# Substitutions in a nanobody directed at gamma-glutamylcyclotransferase

The starting design is a 114-residue nanobody modelled against gamma-glutamylcyclotransferase from a Chloroflexia bacterium. Every structure and outcome here is computed, and none has been measured.

Target sequence: MTDDSNTYGFLFGADMEPGKIRRNPLTSESRFVSIGSISPTSVTEVGLLLPEVDEIWGLVVTLPRADSTLNYPRTSVTLRSGTVVQAALLTDTASFGTVEDIVAEAYYWELPRAWREALEGKADT

Starting nanobody: QVQLVESGGGLVQAEGSLRLSCLVSGDIFSSYAMGWYRQAPGKQREFVARITPFGNTEYADSVRGRFTISKDNSKKTLYLQMGSLQPEDTAVYYCRLYSPGLYWGQGTQVTVSS

The predicted pose of the binder on its target:
Amino acid sequence: MTDDSNTYGFLFGADMEPGKIRRNPLTSESRFVSIGSISPTSVTEVGLLLPEVDEIWGLVVTLPRADSTLNYPRTSVTLRSGTVVQAALLTDTASFGTVEDIVAEAYYWELPRAWREALEGKADT
Amino acid sequence: QVQLVESGGGLVQAEGSLRLSCLVSGDIFSSYAMGWYRQAPGKQREFVARITPFGNTEYADSVRGRFTISKDNSKKTLYLQMGSLQPEDTAVYYCRLYSPGLYWGQGTQVTVSS
Repeated sequence: MTDDSNTYGFLFGADMEPGKIRRNPLTSESRFVSIGSISPTSVTEVGLLLPEVDEIWGLVVTLPRADSTLNYPRTSVTLRSGTVVQAALLTDTASFGTVEDIVAEAYYWELPRAWREALEGKADT
Repeated sequence: QVQLVESGGGLVQAEGSLRLSCLVSGDIFSSYAMGWYRQAPGKQREFVARITPFGNTEYADSVRGRFTISKDNSKKTLYLQMGSLQPEDTAVYYCRLYSPGLYWGQGTQVTVSS
């Protein structure tokens, strides 16, 4: 039985690339939980690169060591189930990637179709 | 660089079948999702079908049940098997690679006569 003491992390953009996850010591032992979304206000600088949307989709993972995330900002993440968890925001604007990179990862992880298509539309303009 | 070359288009009668192919040059074929789009005269390009690297597929409602997307990694080729073709399926068909750069092929014409 999982308890509420799990430490969650949220990854989005280019940081969702599987090889990058495996190579980063922060995320190399993470376990996938669900896809999930955050408010655009949690990452306002990234909003300049993305389509105008109500939510930003990414990956929710558990992390084996809570203290490895002490210096990361926290955000509310809504899981696909509708459950809200608090997660360390592991991606910042410096590692977000280009819109083309984000589209490729969104299709790889099968993020919601509306989100993927909105990103694809942005890349095409 | 990466090039996508479509083939297999042509003229077919209604209720007929065609198989489109998209050959990808380069080593990135198996790592990314791919899809088919089409553009009829006077219309915007529209989504037809997509396949992920894991083999999961999506279809436009207008082609579901009639078209099947597939790929062969060893041949670096994406396929679209089109069955029960109707005149409204007449279009130029394009393949797309969802890698960074978001590549398109140059298209292959499909014409369905009644």

Residues are numbered sequentially along each chain, not by an antibody scheme.

The nanobody sits on a largely helical, acidic surface. In CDR1, its Y32 rests on target A104. In CDR2, P53 and F54 lie against target Y108, T52 and N56 meet target E110, and E58 forms a salt bridge with target R116. Binder R50 touches target Y107 and pairs with E117, close to the like charges of target R113 and R116.

In CDR3, R96 forms salt bridges with target E120 and D124, Y98 lies against target Y107 and hydrogen-bonds to E120, and L102 covers target E100 and V103. From the framework, Y37 hydrogen-bonds to target E120 and F47 leans on target R113.

Each variant is built on the incumbent, the best design so far, and compared with it. Substitutions always refer to the binder.

## 1. Y32F and A33V

These CDR1 substitutions are computed to be about neutral together. Valine rests against target Y107, which alanine only grazed, but F32 loses the tyrosine's contact with target A104, and binder T52 comes away from target E110. Gain and losses may cancel, and the starting design remains the incumbent.

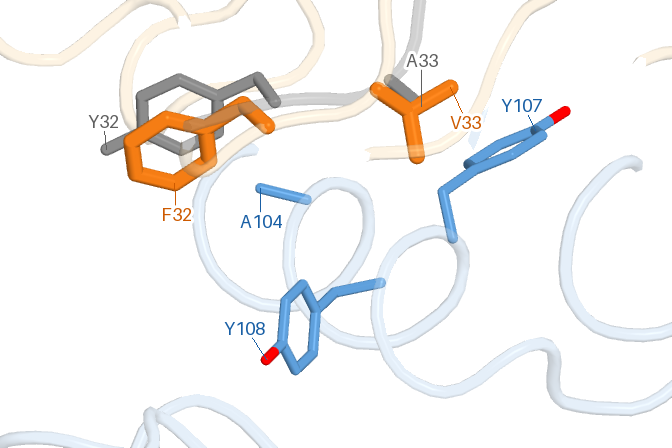
Y32F and A33V near target A104, Y107 and Y108, with old side chains gray, new ones orange and target residues blue. Here and below, any dashes link polar atoms that lie close in one sampled model; the text counts only contacts that most of the models share.

## 2. Y98W and P100L

This CDR3 pair comes out far behind in the prediction, with no reliable placement on the target. Tryptophan may be too bulky for the tyrosine's site by target Y107 and E120. Replacing P100, which brushes target E100, D101 and A104, could also loosen the loop. The two effects cannot be separated.

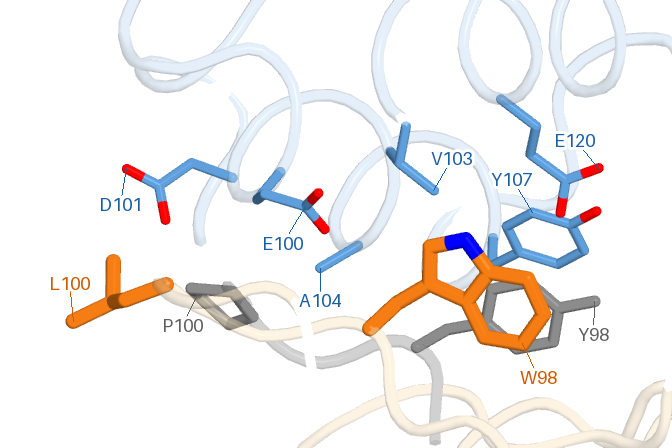
Y98W and P100L with target E100, D101, V103, A104, Y107 and E120.

## 3. P100H

On its own, P100H is computed to be unfavorable. Where proline hardly reached the surface, histidine hydrogen-bonds to target D101 and E105 and lies against E17 and A104. Binder R50 gains a hydrogen bond to target Y107, while binder Y32 leaves target A104. The richer contacts do not explain the setback, and the incumbent stays.

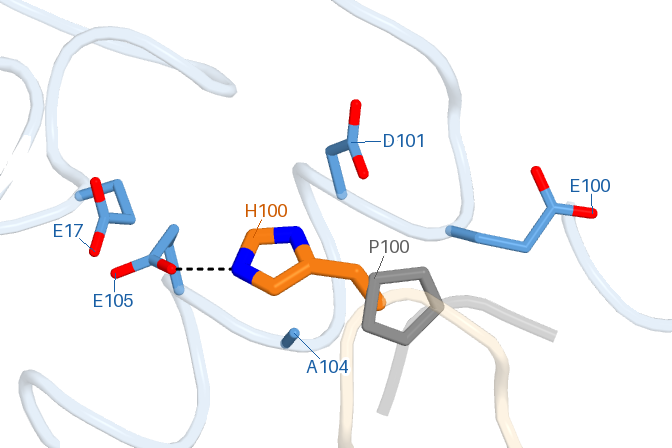
P100H with target E17, E100, D101, A104 and E105.

## 4. L102E

The prediction puts L102E far behind, and the binding mode becomes uncertain. Leucine covers target V103 and E100 at this end of CDR3. Glutamate probably gives up that nonpolar cover while bringing negative charge to an already acidic patch.

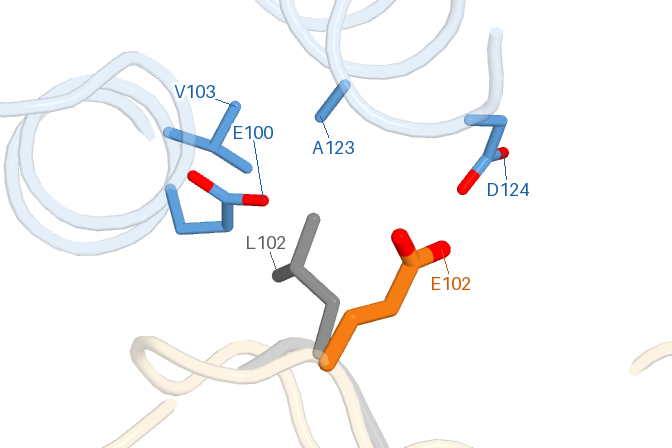
L102E, laid onto the earlier design's pose, with target E100, V103, A123 and D124.

## 5. S31W and R96Y

Together, S31W and R96Y are computed to be strongly unfavorable, and no dependable complex emerges. In CDR1, a serine that skims target Y108 becomes much larger. In CDR3, neutral tyrosine cannot reproduce the salt bridges to target E120 and D124. The lost charge is a plausible cause, though it is not tested alone.

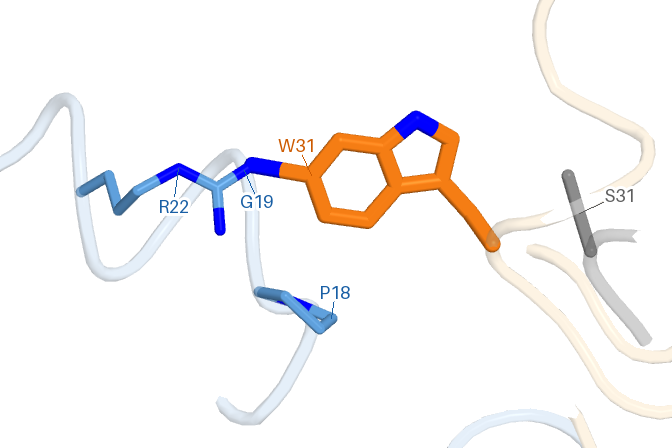
S31W with target P18, G19 and R22.

## 6. A33I

A33I comes out far behind in the prediction, without a trustworthy pose. Alanine sits just at the edge of target Y107, and valine is tolerated here alongside Y32F. Isoleucine is only one carbon larger than valine, which suggests that space is tight.

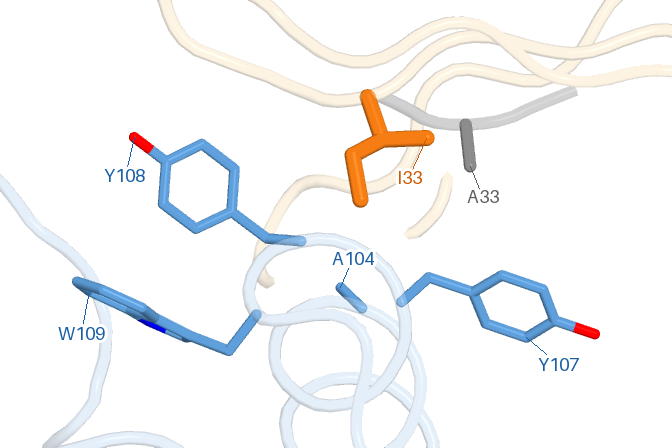
A33I with target A104, Y107, Y108 and W109.

## 7. A33P and L102P

The double proline variant is computed to be highly unfavorable and finds no settled position. Proline restricts the backbone and removes its amide hydrogen, so either substitution could distort the binder: one beside target Y107, the other where leucine covered target E100 and V103.

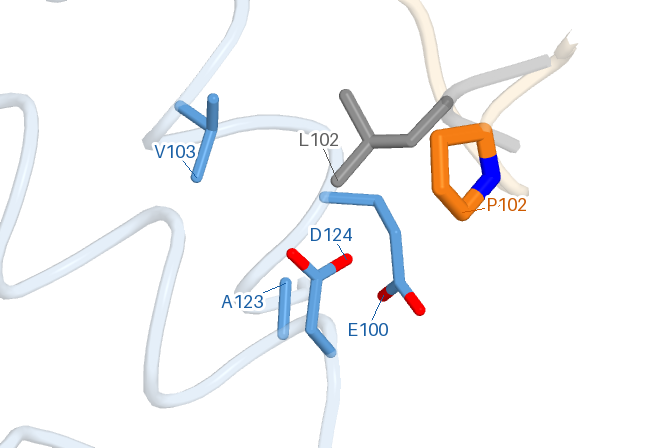
L102P, laid onto the earlier design's pose, with target E100, V103, A123 and D124.

## 8. Y98V

With Y98V, the design falls far behind in the prediction and its placement is unresolved. The tyrosine spans target Y107 and E120. Valine is short and branches next to the backbone, so it probably cannot fill that space and may alter the shape of CDR3.

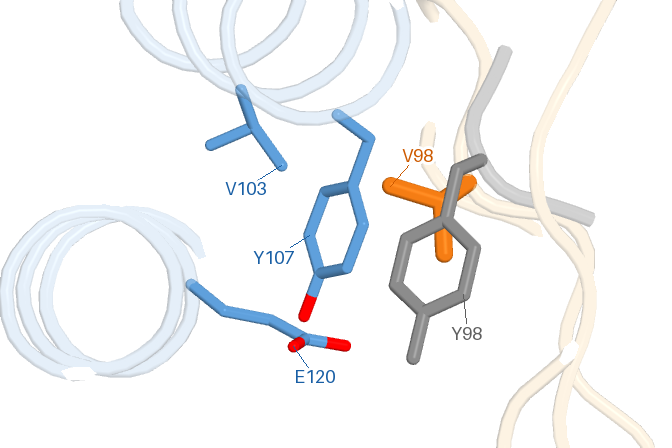
Y98V with target V103, Y107 and E120.

## 9. M34V and L102G

This combination is computed to be unfavorable by a wide margin, leaving the pose in doubt. M34 in CDR1 has no stable contact with the target, so any effect there is likely internal to the nanobody. Glycine at binder position 102 removes the side chain that covered target E100 and V103, and adds flexibility.

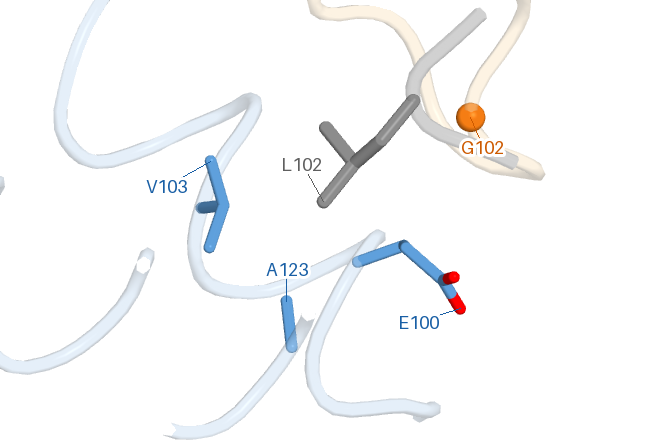
L102G with target E100, V103 and A123.

## 10. F54W and E58L

These CDR2 substitutions come out far behind in the prediction and yield no credible arrangement. Tryptophan enlarges the ring that lay against target Y108, while leucine cannot form the glutamate's salt bridge with target R116. Crowding, lost charge pairing or both could be responsible.

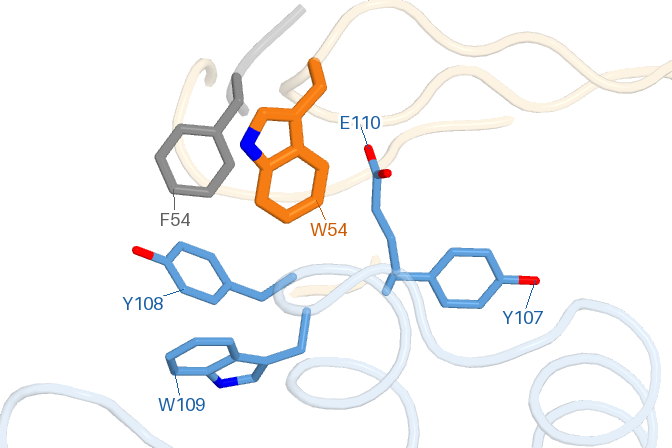
F54W with target Y107, Y108, W109 and E110.

## 11. E58G and Y98I

Pairing E58G with Y98I is computed to be very unfavorable, again without a reliable pose. Glycine removes the acid that met target R116. Isoleucine replaces the ring by target Y107 and E120 and, like valine, branches next to the backbone. Either substitution might account for the result.

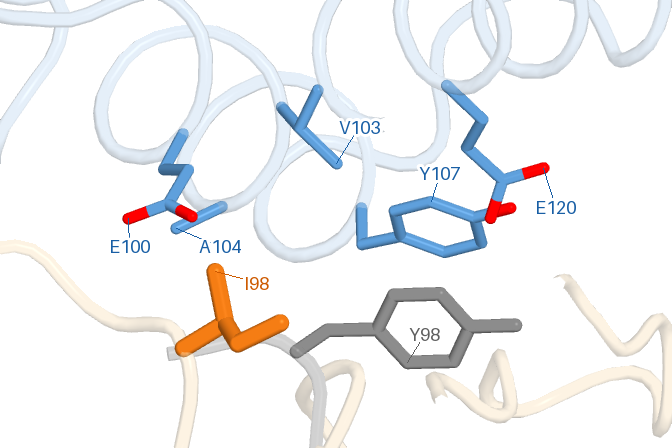
Y98I with target E100, V103, A104, Y107 and E120.

## 12. R50K and F54I

The prediction places this CDR2 pair far behind, with an uncertain interface. Lysine keeps the positive charge that paired with target E117 but lacks arginine's flat guanidinium group, which may suit target Y107. Isoleucine removes the aromatic ring beside target Y108. Neither is tested separately, and the starting design is still the incumbent.

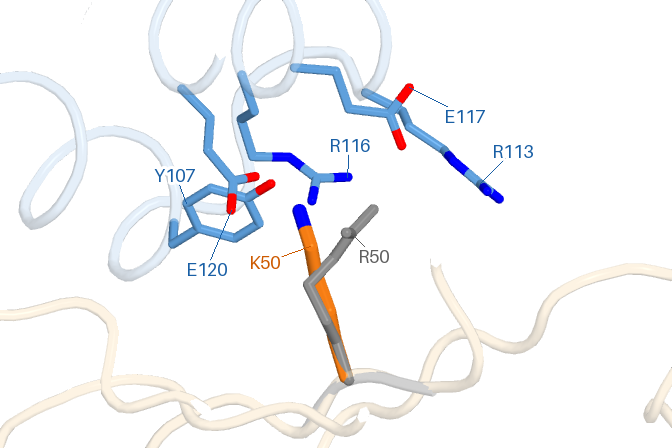
R50K, laid onto the earlier design's pose, with target Y107, R113, R116, E117 and E120.

## 13. Y32V and T52K

Y32V with T52K is computed to be unfavorable, and the complex is poorly defined. Valine shortens the side chain that reached target A104. Lysine might seem a good partner for target E110, which threonine touched, but target R116 is also nearby and could repel it.

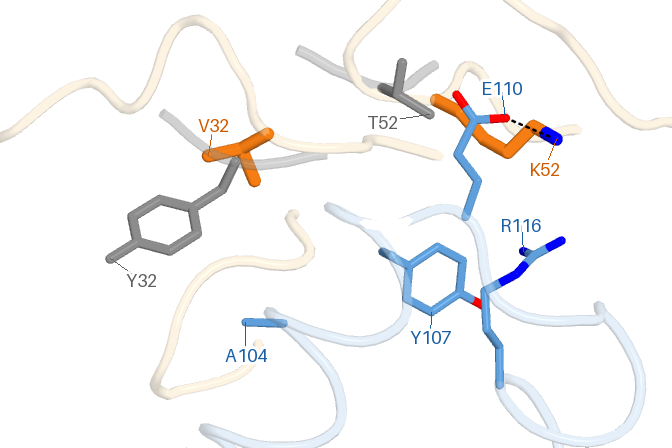
T52K and Y32V with target A104, Y107, E110 and R116.

## 14. L102V

Even the conservative L102V comes out far behind in the prediction, with no convincing pose. Valine is nonpolar but may be too short to cover target E100 and V103. Taken with the glutamate, proline and glycine variants, this suggests that leucine's shape matters as well as its hydrophobicity.

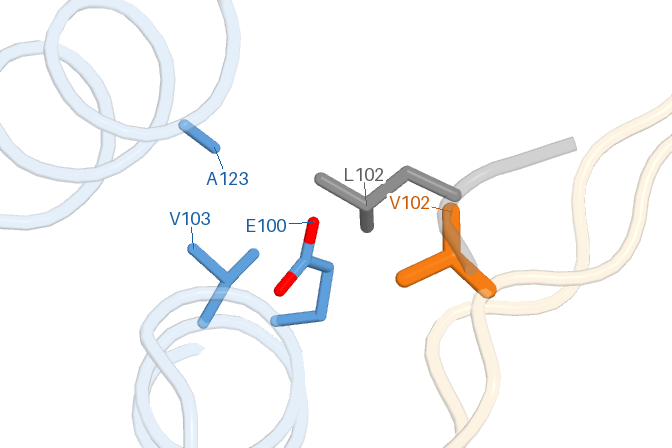
L102V with target E100, V103 and A123.

## 15. P53R

In CDR2, P53R is computed to be strongly favorable. Proline simply rested against target Y108, whereas arginine keeps that contact and hydrogen-bonds to the same residue's backbone.

Its neighbors adjust too. Binder Y32 moves from target A104 to Y108, binder F54 moves from target Y108 to E110, and binder R50 gains a hydrogen bond to target Y107. The substitution earns the credit, probably through both the backbone anchor and this repacking. The variant becomes the incumbent.

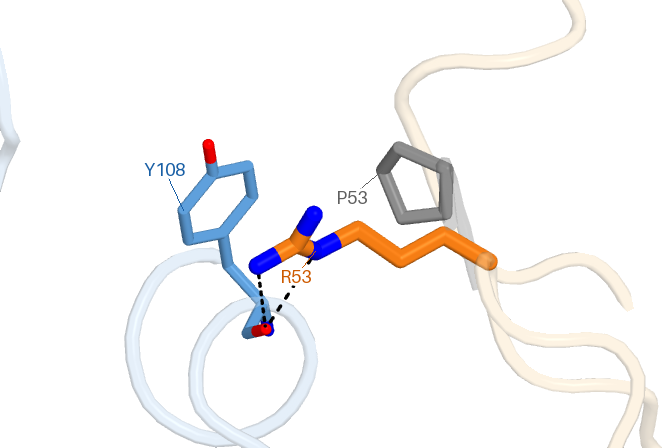
P53R with target Y108.

## 16. Y98L and P100H

Added to P53R, these CDR3 substitutions come out ahead in the prediction. Leucine gives up the tyrosine's hydrogen bond to target E120 but still lies against Y107 and E120, so that bond appears dispensable here. Histidine keeps the proline's contact with target A104 and hydrogen-bonds to D101 and E105. Binder Y32 regains target A104 and hydrogen-bonds to E105, while binder Y37 settles against target E120.

P100H alone set the starting design back, so its effect may depend on R53, L98 or both. Both substitutions are carried into the new incumbent.

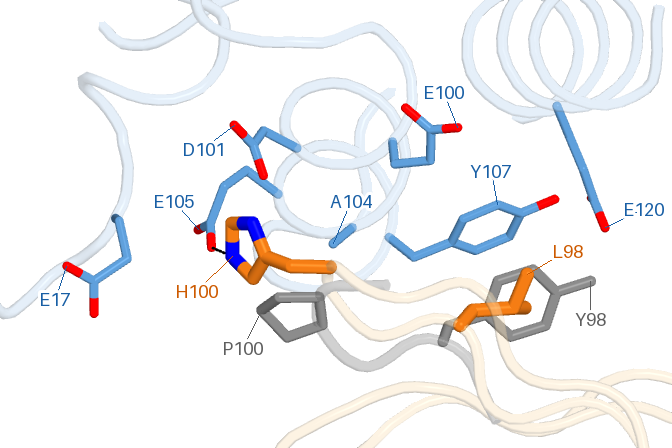
P100H and Y98L with target E17, E100, D101, A104, E105, Y107 and E120.

## 17. S31T

S31T comes out about level in the prediction. Threonine's extra methyl group turns a glancing contact with target Y108 into a closer one, but this bit of CDR1 packing appears to matter little. The incumbent keeps its serine.

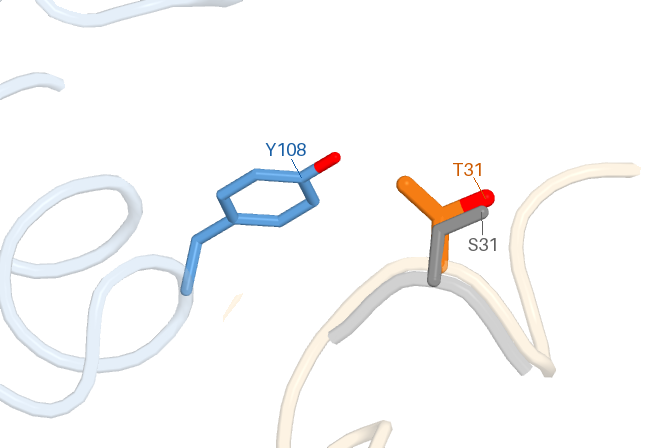
S31T with target Y108.

## 18. T52F and S99N

The combination of T52F and S99N is computed to be favorable. In the incumbent, T52 hydrogen-bonds to target E110. Phenylalanine trades that bond for broader contact across target Y107, E110 and R116. Binder F54 leaves target E110, and binder Y32 draws closer to target E105.

In CDR3, asparagine only brushes target E100 and A104, as serine did. The new ring is therefore the likelier source of the gain, although no variant isolates it. Both substitutions are kept.

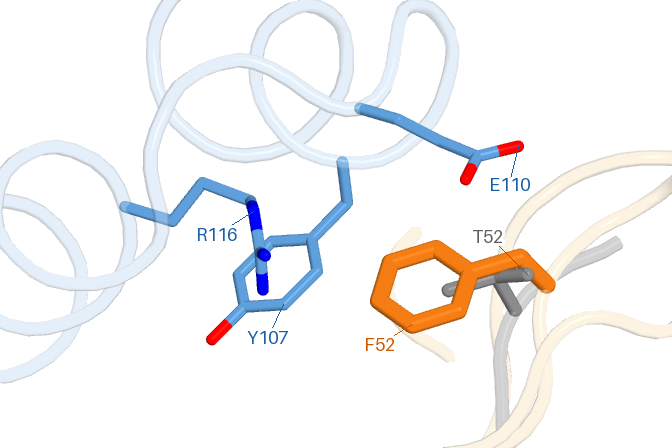
T52F with target Y107, E110 and R116.

## The resulting design

The best design overall carries T52F, P53R, Y98L, S99N and P100H. It comes out far ahead of the start in the prediction, and its interface is modelled with confidence.

Final nanobody: QVQLVESGGGLVQAEGSLRLSCLVSGDIFSSYAMGWYRQAPGKQREFVARIFRFGNTEYADSVRGRFTISKDNSKKTLYLQMGSLQPEDTAVYYCRLLNHGLYWGQGTQVTVSS

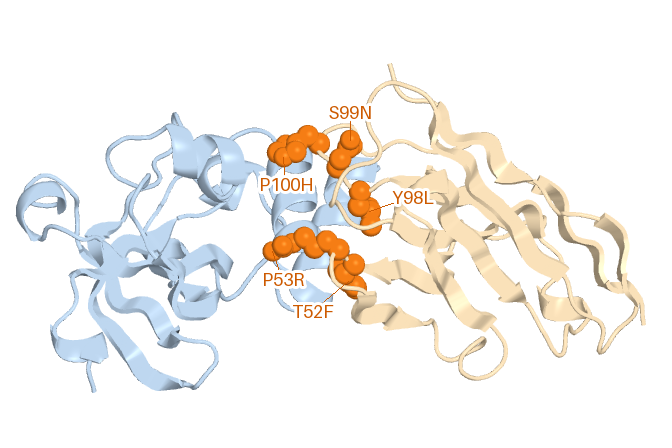
The whole final complex, with the target pale blue, the binder pale orange and side chains that differ from the start as orange spheres.

## What the target wants from a binder

The predictions favor close packing around target Y107 and Y108. Binder A33, R50, F52 and L98 surround Y107, while binder Y32 and R53 meet Y108. Arginine at position 53, which reaches the target backbone, gives the clearest single gain. Position 52 appears to suit an aromatic ring, and position 33 a small side chain.

Around this center, the predictions favor complementary polar groups. Binder R50 pairs with target E117 and E120, binder R96 with target E120 and D124, and binder E58 with target R116. Binder Y37 and N56 add hydrogen bonds to target E120 and E110, respectively. Histidine at binder position 100 suits target D101 and E105, but comes out ahead only in the company of R53 and L98. Leucine at binder position 102, over target E100 and V103, outperforms every replacement tried.

The predictions argue against shortening or charging L102, placing isoleucine at position 33, or placing valine at position 98. Replacing R50, E58 or R96 also looks risky, though that evidence comes only from paired substitutions. Extra contacts alone do not guarantee a better predicted binder, so each substitution is best judged together with its neighbors.